Interviewer: The target is the putative type IV secretion system lipoprotein VirB7 from Cellvibrionaceae, or possibly one domain of it. The site is a mostly helical surface, and the binder is a nanobody.

The target sequence is: MKKLFPIALAVALLAGCSKPSPLHQSMEDMGGAFNAMKDSDSIPAIKEQVALFKAGLNIAKDQPVRPEDQATFDEGIEELNILVVSIEAAVAANNLPVAKELMGKLGDARKKYHDKLGVKKK

The starting nanobody is: QVQLVESGGGLVQPGGSLRLSCVDSRSISSIAAMNWYRQAPGKERELVAALLFDGITVYADSVKGRFTISRDNAKNTVYLQMRDLKPEDTAVYYCNLIILGVSFEYPWGQGTQVTVSS

Folding the sequences together gives this model.
């Protein structure tokens, strides 16, 4: 009777994560979408990019984090979602100035929760 | 589980007014944002109005100046005041709420029919 498969599977999973984790990839996708839309004056382009951001956010919300970070992570996900829905509303109303104001708030929220979580520092 | 109930629709003549209501049967004191959508037969659902988390309102161009979104926290109710109604406003109207602490699945209500016809 060998426990090697459970241990080897755990090690292989860690080694197999040489690719970005789903959380890391979703954060990259959200960052890319944010950067593309914040420099745009095109409502159709912003609409496309906010949809890509939202898709990344939906993946990120389901990813595991350290137990001590869970409450802060969930709070950040909720704030980002509120801002994404608000940007979608401004875009649907063809209101570029409000959409751009909300994109600024979205960027600030991303930075705030990245700093609070300290993910890169540890 | 959040349950939304839209009401206040009906049949009105062109130029008439209606006020739609959206009530959360449990509590809406934690509402972060609220939207009104409409869907006419054979058309995609479209945003009509939104009241955003910081009090910013947005409206579709087709309703700007005629529709007003508001909330009454004491009554746990969100309103869409519609004035100067036109035949193209005929649709089923839906509210959609973002509620803090609830999952990303934002329930749709059953909608309320608005018919603008002579």
């Amino acid at each position: 009777m060998k426990k090697l498969f459970p241990i080897a599977l755990a090690v292989a999973l860690l080694a197999g994560c040489s690719k970005p984790s789903p959380l890391h990839q979703s954060m990259e996708d959200m960052g890319g979408a944010f950067n593309a839309m914040k420099d745009s004056d095109s409502i159709p382009a912003i609409k496309e990019q906010v949809a890509l951001f939202k898709a990344g956010l939906n993946i990120a919300k389901d990813q595991p984090v350290r137990p001590e970070d869970q409450a802060t992570f969930d709070e950040g996900i909720e704030e980002l979602n509120i801002l994404v829905v608000s940007i979608e509303a401004a875009v649907a109303a063809n209101n570029l100035p409000v959409a751009k104001e909300l994109m600024g708030k979205l960027g600030d929220a991303r930075k705030k929760y990245h700093d609070k979580l300290g993910v890169k520092k540890k | 589980q959040v349950q939304l109930v839209e009401s206040g629709g009906g049949l009105v003549q062109p130029g008439g007014s209606l006020r739609l209501s959206c009530v959360d049967s449990r509590s809406i004191s934690s509402i972060a944002a609220m939207n009104w959508y409409r869907q006419a037969p054979g058309k995609e659902r479209e945003l009509v109005a939104a009241l955003l988390f910081d009090g910013i309102t947005v409206y579709a161009d087709s309703v700007k100046g005629r529709f007003t979104i508001s909330r009454d926290n004491a009554k746990n109710t969100v309103y869409l005041q519609m004035r100067d109604l036109k035949p193209e406003d005929t649709a089923v109207y839906y509210c959609n709420l973002i509620i803090l602490g609830v999952s990303f699945e934002y329930p749709w209500g059953q909608g309320t029919q608005v018919t603008v016809s002579s």

How should we read the candidates?

Designer: Every structure and outcome here is a computed prediction, with no laboratory measurement behind it. Each candidate is built on and compared with the working design, the best so far. Numbering is sequential along each chain rather than by antibody convention.

Interviewer: Can Phe104Gly, in the binder's CDR3 loop, be regarded as beneficial?

Designer: No, it is predicted to be detrimental. The ring rests against target Asn58, Lys61 and Asn81. Glycine has no side chain to cover that patch, which may be why no reliable pose emerges.

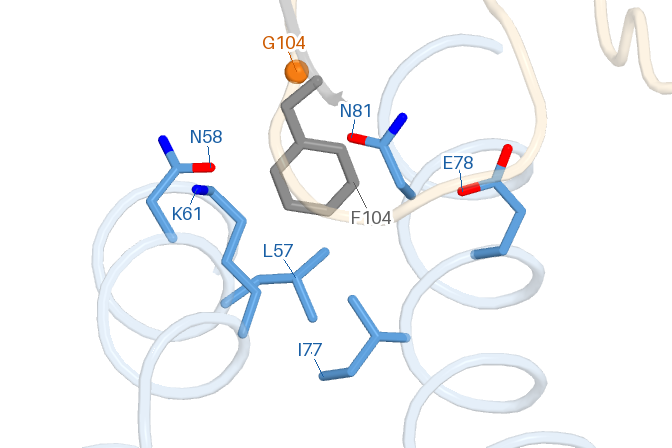
Phe104Gly is overlaid on the earlier pose, with the old side chain gray, the new residue orange and target residues, including Asn58, Lys61 and Asn81, blue. Dashes in these pictures mark polar contacts in a single prediction; the text follows the consensus of the predictions, so the two can differ.

Interviewer: Is the nanobody a worse binder after Val58Gly, in CDR2?

Designer: Yes, it is expected to bind worse. Valine nestles among target Ala89, Ala90, Ala93 and Val98. With glycine the placement becomes uncertain, plausibly because that nonpolar patch loses its partner.

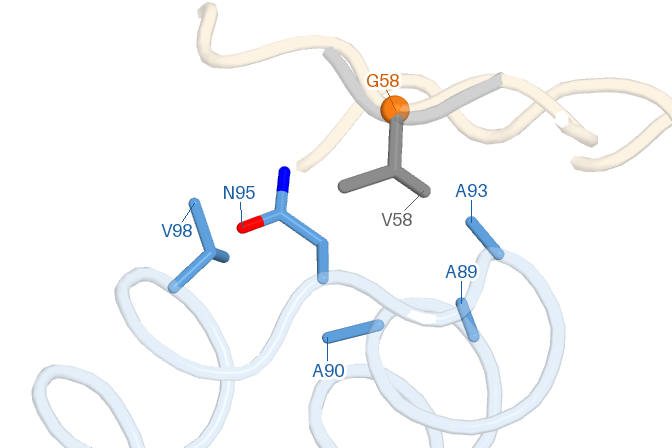
Val58Gly is overlaid on the earlier pose beside target Ala89, Ala90, Ala93 and Val98.

Interviewer: Do Phe53Trp in CDR2 and Leu100Ile and Phe104Ser in CDR3 compromise binding?

Designer: Yes, they compromise predicted binding. Originally, binder Phe53 meets target Ile82 and Leu83, and binder Leu100 meets target Glu78 and Ile82. The new contacts are unclear. Losing the ring at 104 is a suspect, but the edits cannot be separated.

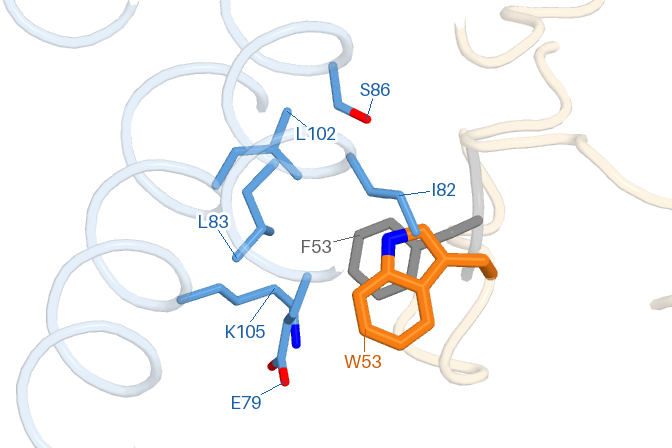
Phe53Trp is shown with target Glu79, Ile82, Leu83 and Lys105.

Interviewer: Does Phe104Gln alone help engage the target?

Designer: No, it is modelled as detrimental, with no dependable pose. Glutamine might seem suited to target Asn58, Lys61 and Asn81, but polar residues also offer packing surface, and a broad ring probably uses it better.

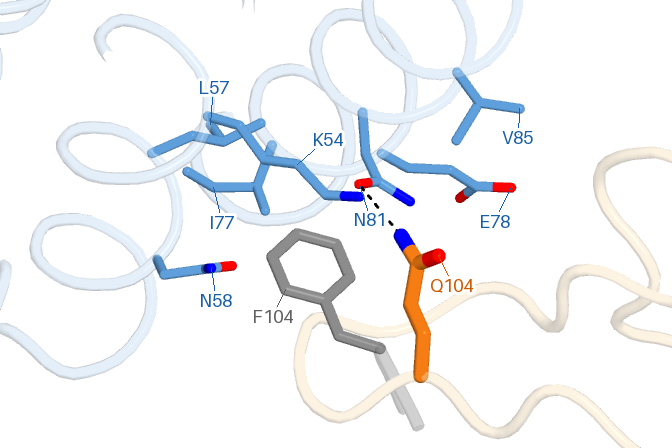
Phe104Gln appears with target Leu57, Asn58, Ile77 and Asn81.

Interviewer: Is binding worse after Val102Tyr with Phe104Leu, both in CDR3?

Designer: Yes, it is predicted to be worse, and the placement is unresolved. Binder Val102 has no stable target contact to lose. Leucine may be an inadequate substitute for the ring, though the tyrosine could also be responsible.

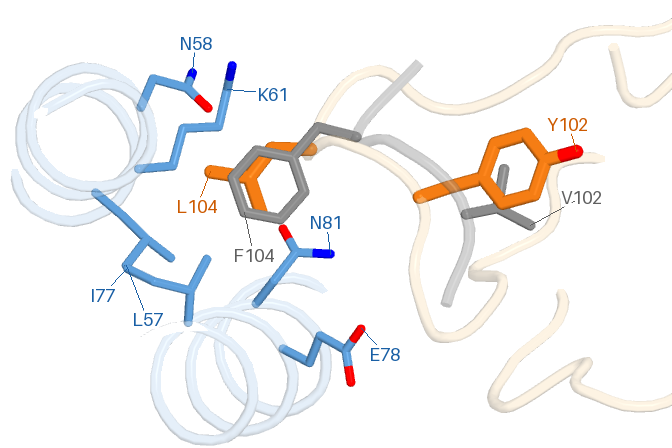
Phe104Leu and Val102Tyr are shown with target Asn58, Lys61 and Asn81.

Interviewer: Do Leu52Phe and Asp54Asn, in CDR2, compromise binding?

Designer: Yes, computed binding suffers. Binder Leu52 lies against target Ser86, while binder Asp54 sits near the likewise negative target Glu101. Neutralizing that charge sounds helpful, but phenylalanine may crowd the helix. Without a trustworthy pose, that remains conjecture.

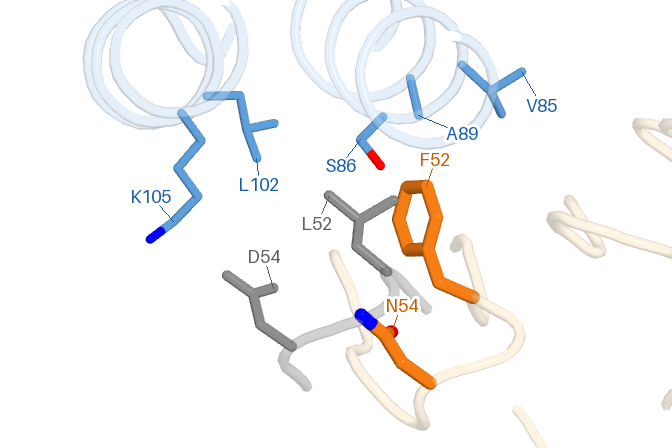
Leu52Phe and Asp54Asn appear with target Ser86, Ala89 and Lys105.

Interviewer: Can Leu100Ile alone be considered beneficial?

Designer: No, it is predicted to be inconsequential. The differently branched side chain keeps contact with target Glu78 and loses Ile82, suggesting that the latter contact matters little.

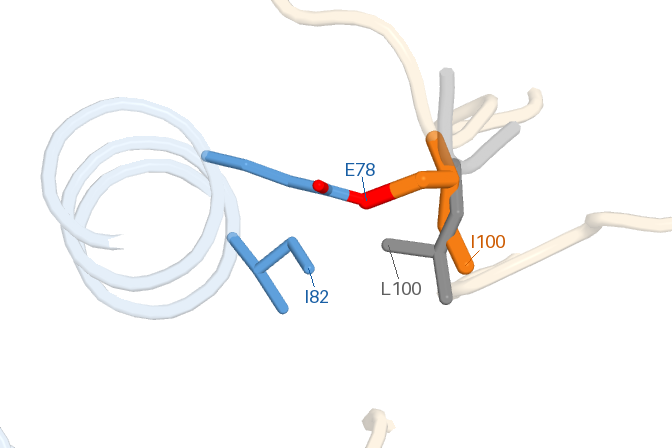
Leu100Ile is shown with target Glu78 and Ile82.

Interviewer: Is it a worse binder with Phe53Leu and Tyr59Lys, in CDR2?

Designer: No, it is expected to bind about the same. Beforehand, the phenylalanine covers target Ile82 and Leu83, and the tyrosine only grazes target Ala93. The new pose is uncertain, so contacts cannot explain the tie. The starting sequence remains the working design.

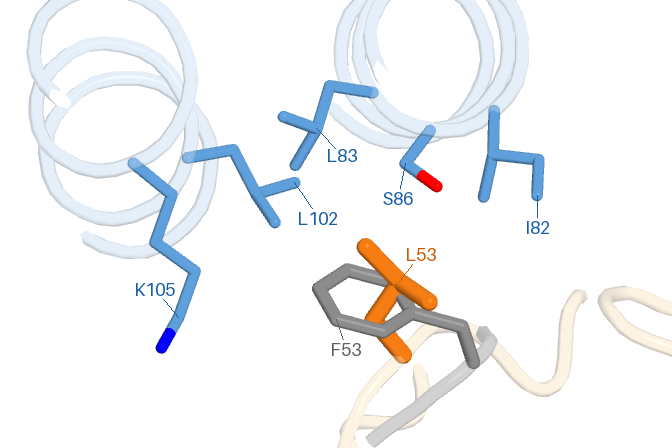
Phe53Leu appears with target Ile82, Leu83 and Ser86.

Interviewer: Do Ala33Val in CDR1 and Leu100Ala in CDR3 compromise binding?

Designer: No, they are a predicted improvement, and both carry forward. Binder position 33, previously without a steady contact, now reaches target Val85. Binder Ala100 keeps target Glu78 but loses Ile82, and binder Phe104 loses target Asn58. The new hydrophobic contact may outweigh those losses, though neither edit is isolated.

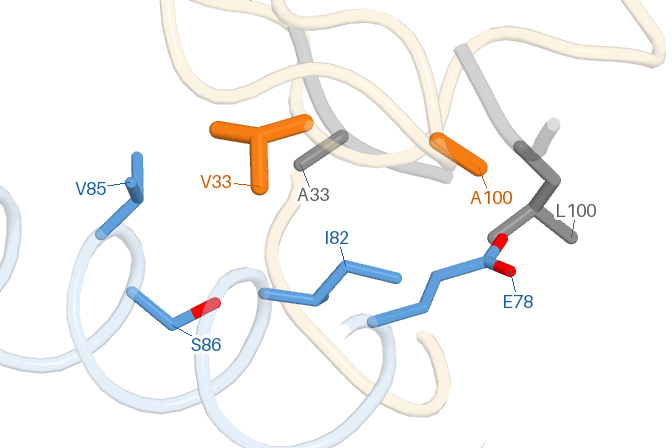
Leu100Ala and Ala33Val are shown with target Glu78, Ile82 and Val85.

Interviewer: Is Gly101Arg, in CDR3, beneficial?

Designer: No, it is modelled as inconsequential, so glycine stays. Its backbone hydrogen bonds to target Glu78, whereas arginine only brushes that residue. Despite the opposite charges, no salt bridge appears.

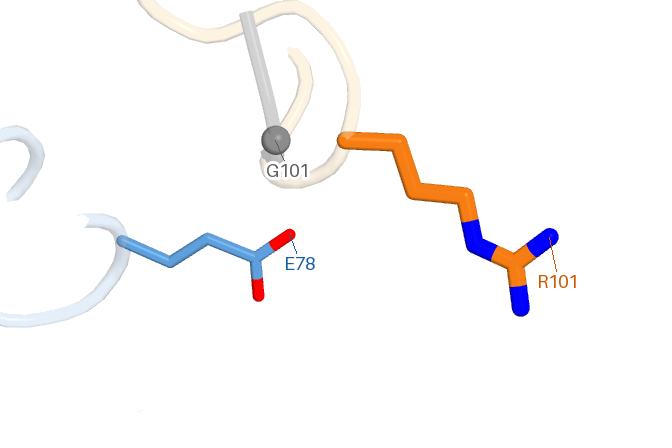
Gly101Arg appears with target Glu78.

Interviewer: Does Phe53Tyr make a worse binder than the working design?

Designer: No, it is predicted to bind better, and it is kept. In the working design, the ring already contacts target Glu79, Ile82, Leu83 and Lys105, with a backbone hydrogen bond to Ser86. Tyrosine retains these, reaches target Leu102 and hydrogen bonds to Glu79. Its hydroxyl seems to suit the acidic rim of this hydrophobic patch.

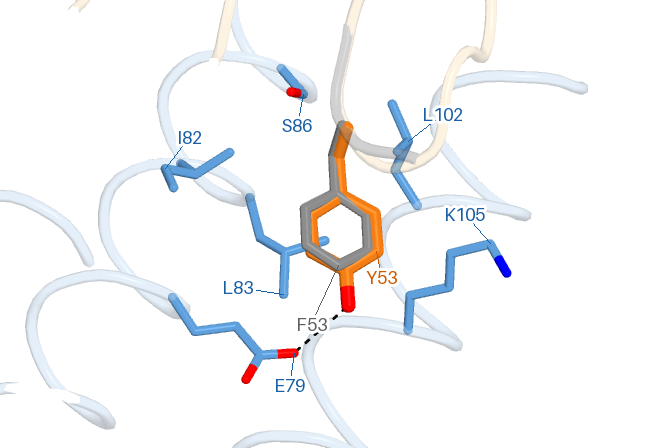
Phe53Tyr is shown with target Glu79, Ile82, Leu83, Ser86, Leu102 and Lys105.

Interviewer: Does Asn35Trp in CDR1, with Leu52Ala and Tyr53Phe, compromise binding?

Designer: Yes, predicted binding is far worse. Binder position 35 goes from skimming target Ala89 to leaning on Val85, but the alanine loses target Ala89, and the phenylalanine loses target Glu79 and Leu102. The pose shifts, separating binder Asp54 and Ile56 from target Lys105, and binder Val58 from target Ala93. The combination apparently unseats much of CDR2.

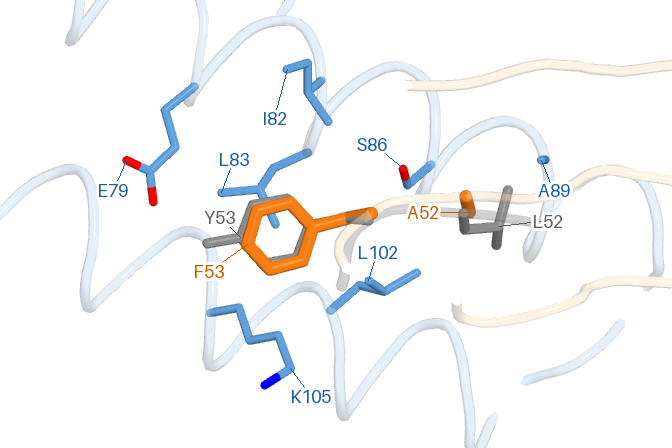
Tyr53Phe and Leu52Ala appear with target Glu79, Ser86, Ala89 and Leu102.

Interviewer: Can Asp54Glu with Ile56Asp, in CDR2, be regarded as beneficial?

Designer: No, the pair is computed to be strongly detrimental. Glutamate preserves the salt bridge that binder Asp54 now makes with target Lys105. Position 56, however, trades packing against target Val98, Glu101, Leu102 and Lys105 for a negative charge beside Glu101, the likelier problem. Binder Leu52 also loses target Ala89, while binder Ala100 gains target Ile82.

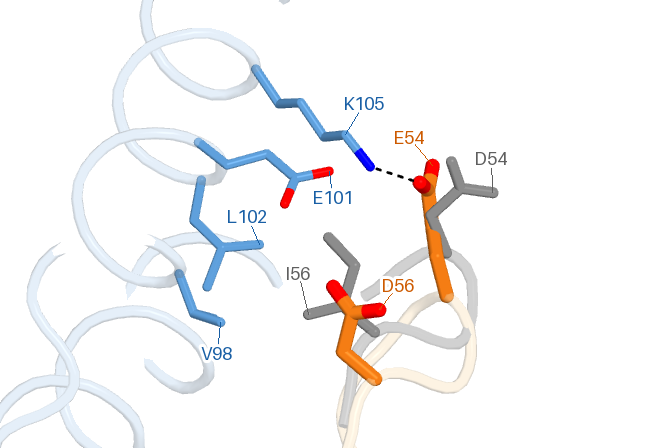
Ile56Asp and Asp54Glu are shown with target Val98, Glu101, Leu102 and Lys105.

Interviewer: Is binding worse after Ile98Val, in the binder's CDR3?

Designer: No, it is expected to be better, and valine joins the working design. Both side chains touch target Val85, but binder Tyr106 regains a hydrogen bond to target Asn81. The smaller residue may let the loop settle differently.

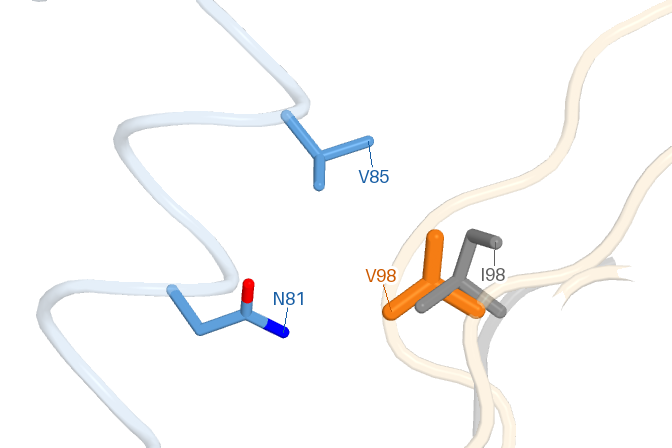
Ile98Val appears with target Asn81 and Val85.

Interviewer: Do Ile28Thr and Met34Ala in CDR1, with Asp54Gly, compromise binding?

Designer: No, they improve modelled binding, and all are kept. Neither CDR1 position steadily touches the target before or after. Glycine gives up the salt bridge to target Lys105, and binder Ile56 loses that lysine too. The contacts do not explain the gain, but the bridge appears dispensable.

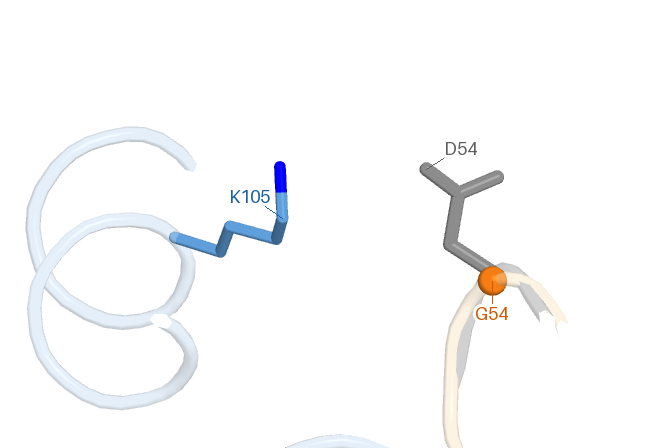
Asp54Gly is shown with target Lys105.

Interviewer: Are Gly101Asn and Tyr106Ile, in CDR3, beneficial?

Designer: No, they are predicted to be inconsequential and are left out. Asparagine keeps the backbone hydrogen bond to target Glu78. Isoleucine loses tyrosine's hydrogen bond to target Asn81 and its packing against Val85, so those contacts may contribute little here.

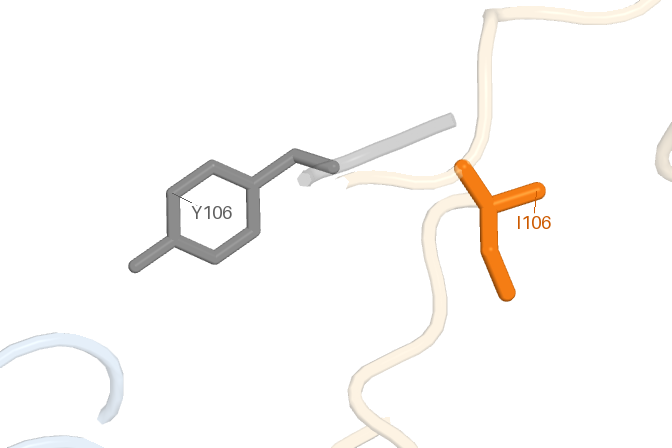
Tyr106Ile is shown with the old binder overlaid on the new pose and no target residue near enough to draw.

Interviewer: Is it a worse binder after Val98Ile, which restores the original residue?

Designer: No, computed binding is about the same, so valine stays. Isoleucine only grazes target Ile82 and Val85, and binder Val33 loses target Val85. Valine's earlier advantage may therefore depend on the surrounding sequence.

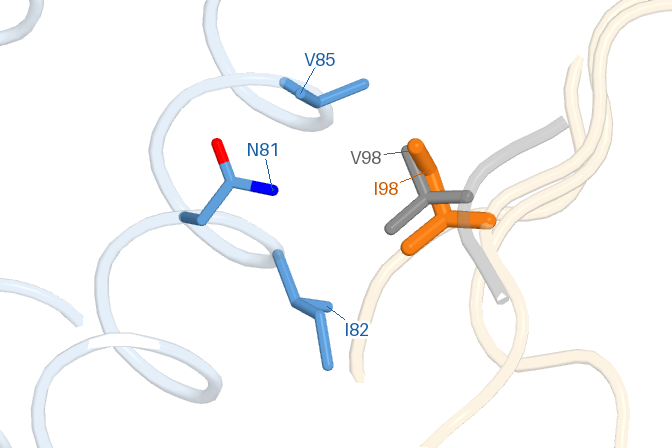
Val98Ile appears with target Asn81, Ile82 and Val85.

Interviewer: Do Ala50Leu and Leu52Arg in CDR2, with Gly101Leu, compromise binding?

Designer: Yes, predicted binding falls sharply, and no clear pose remains. Beforehand, binder Ala50 skims target Ala89, binder Leu52 rests on target Ser86 and Ala89, and binder Gly101 hydrogen bonds to target Glu78. Added bulk and charge probably fit poorly against those small helix residues, though no single edit can be blamed.

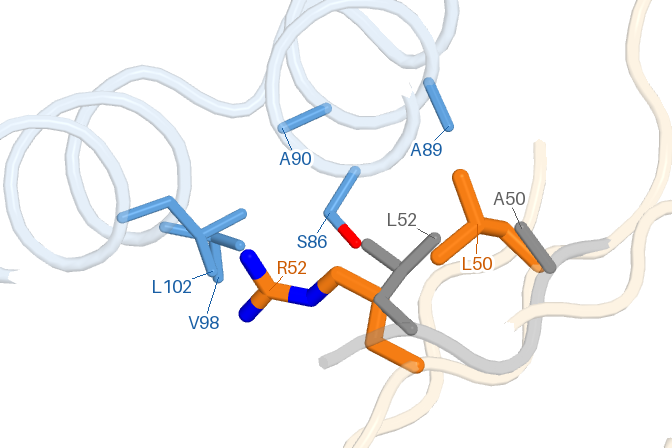
Leu52Arg and Ala50Leu are overlaid on the earlier pose beside target Ser86, Ala89 and Ala90.

Interviewer: Can Gly101Thr be regarded as beneficial?

Designer: No, it is predicted to be inconsequential and is not adopted. The backbone hydrogen bond to target Glu78 gives way to a glancing contact, again suggesting that this bond is optional.

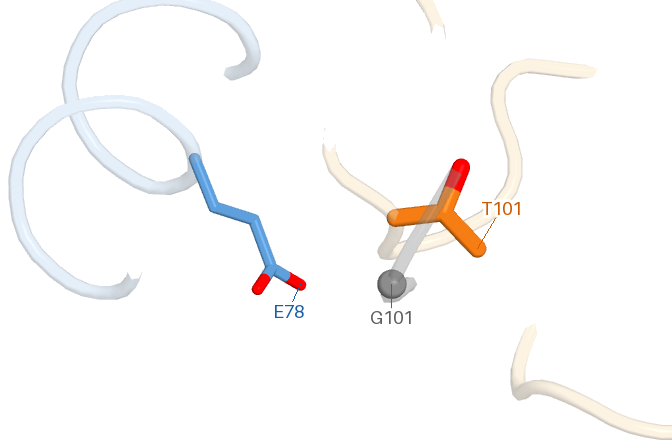
Gly101Thr is shown with target Glu78.

Interviewer: Which design comes out best overall?

Designer: The one carrying Ile28Thr, Ala33Val, Met34Ala, Phe53Tyr, Asp54Gly, Ile98Val and Leu100Ala. It is predicted to bind far better than the start, with a confidently modelled interface.

Its sequence is: QVQLVESGGGLVQPGGSLRLSCVDSRSTSSIAVANWYRQAPGKERELVAALLYGGITVYADSVKGRFTISRDNAKNTVYLQMRDLKPEDTAVYYCNLVIAGVSFEYPWGQGTQVTVSS

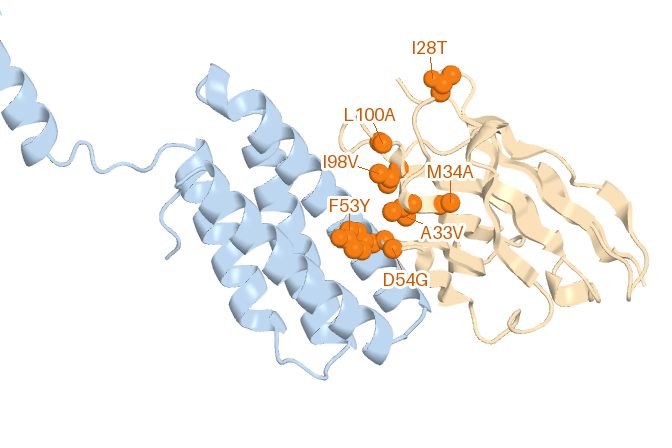
The whole final complex is shown with the target pale blue, the binder pale orange and side chains that differ from the start as orange spheres.

Interviewer: What does this target want from a binder?

Designer: The predictions favor two aromatic anchors. Binder Tyr53 covers target Ile82, Leu83 and Leu102 while hydrogen bonding to Glu79. Binder Phe104 lies against target Leu57, Asn58, Lys61, Ile77 and Asn81, and every candidate replacing it fares worse.

Around these, they favor modest nonpolar side chains. Binder Ala32 meets target Ile82, binder Val33 and Val98 share target Val85, and binder Leu47 and Leu52 share target Ala89. Binder Ile56 and Val58 cover the patch around target Val98. Binder position 101 tolerates several side chains, and position 54 appears not to need a charge.

The predictions argue against stripping the side chain from binder position 58 or the ring from 104. Judging from combined edits, they also favor keeping leucine at 52, avoiding extra bulk at 35 and 50, and keeping acid out of position 56, where it would face target Glu101.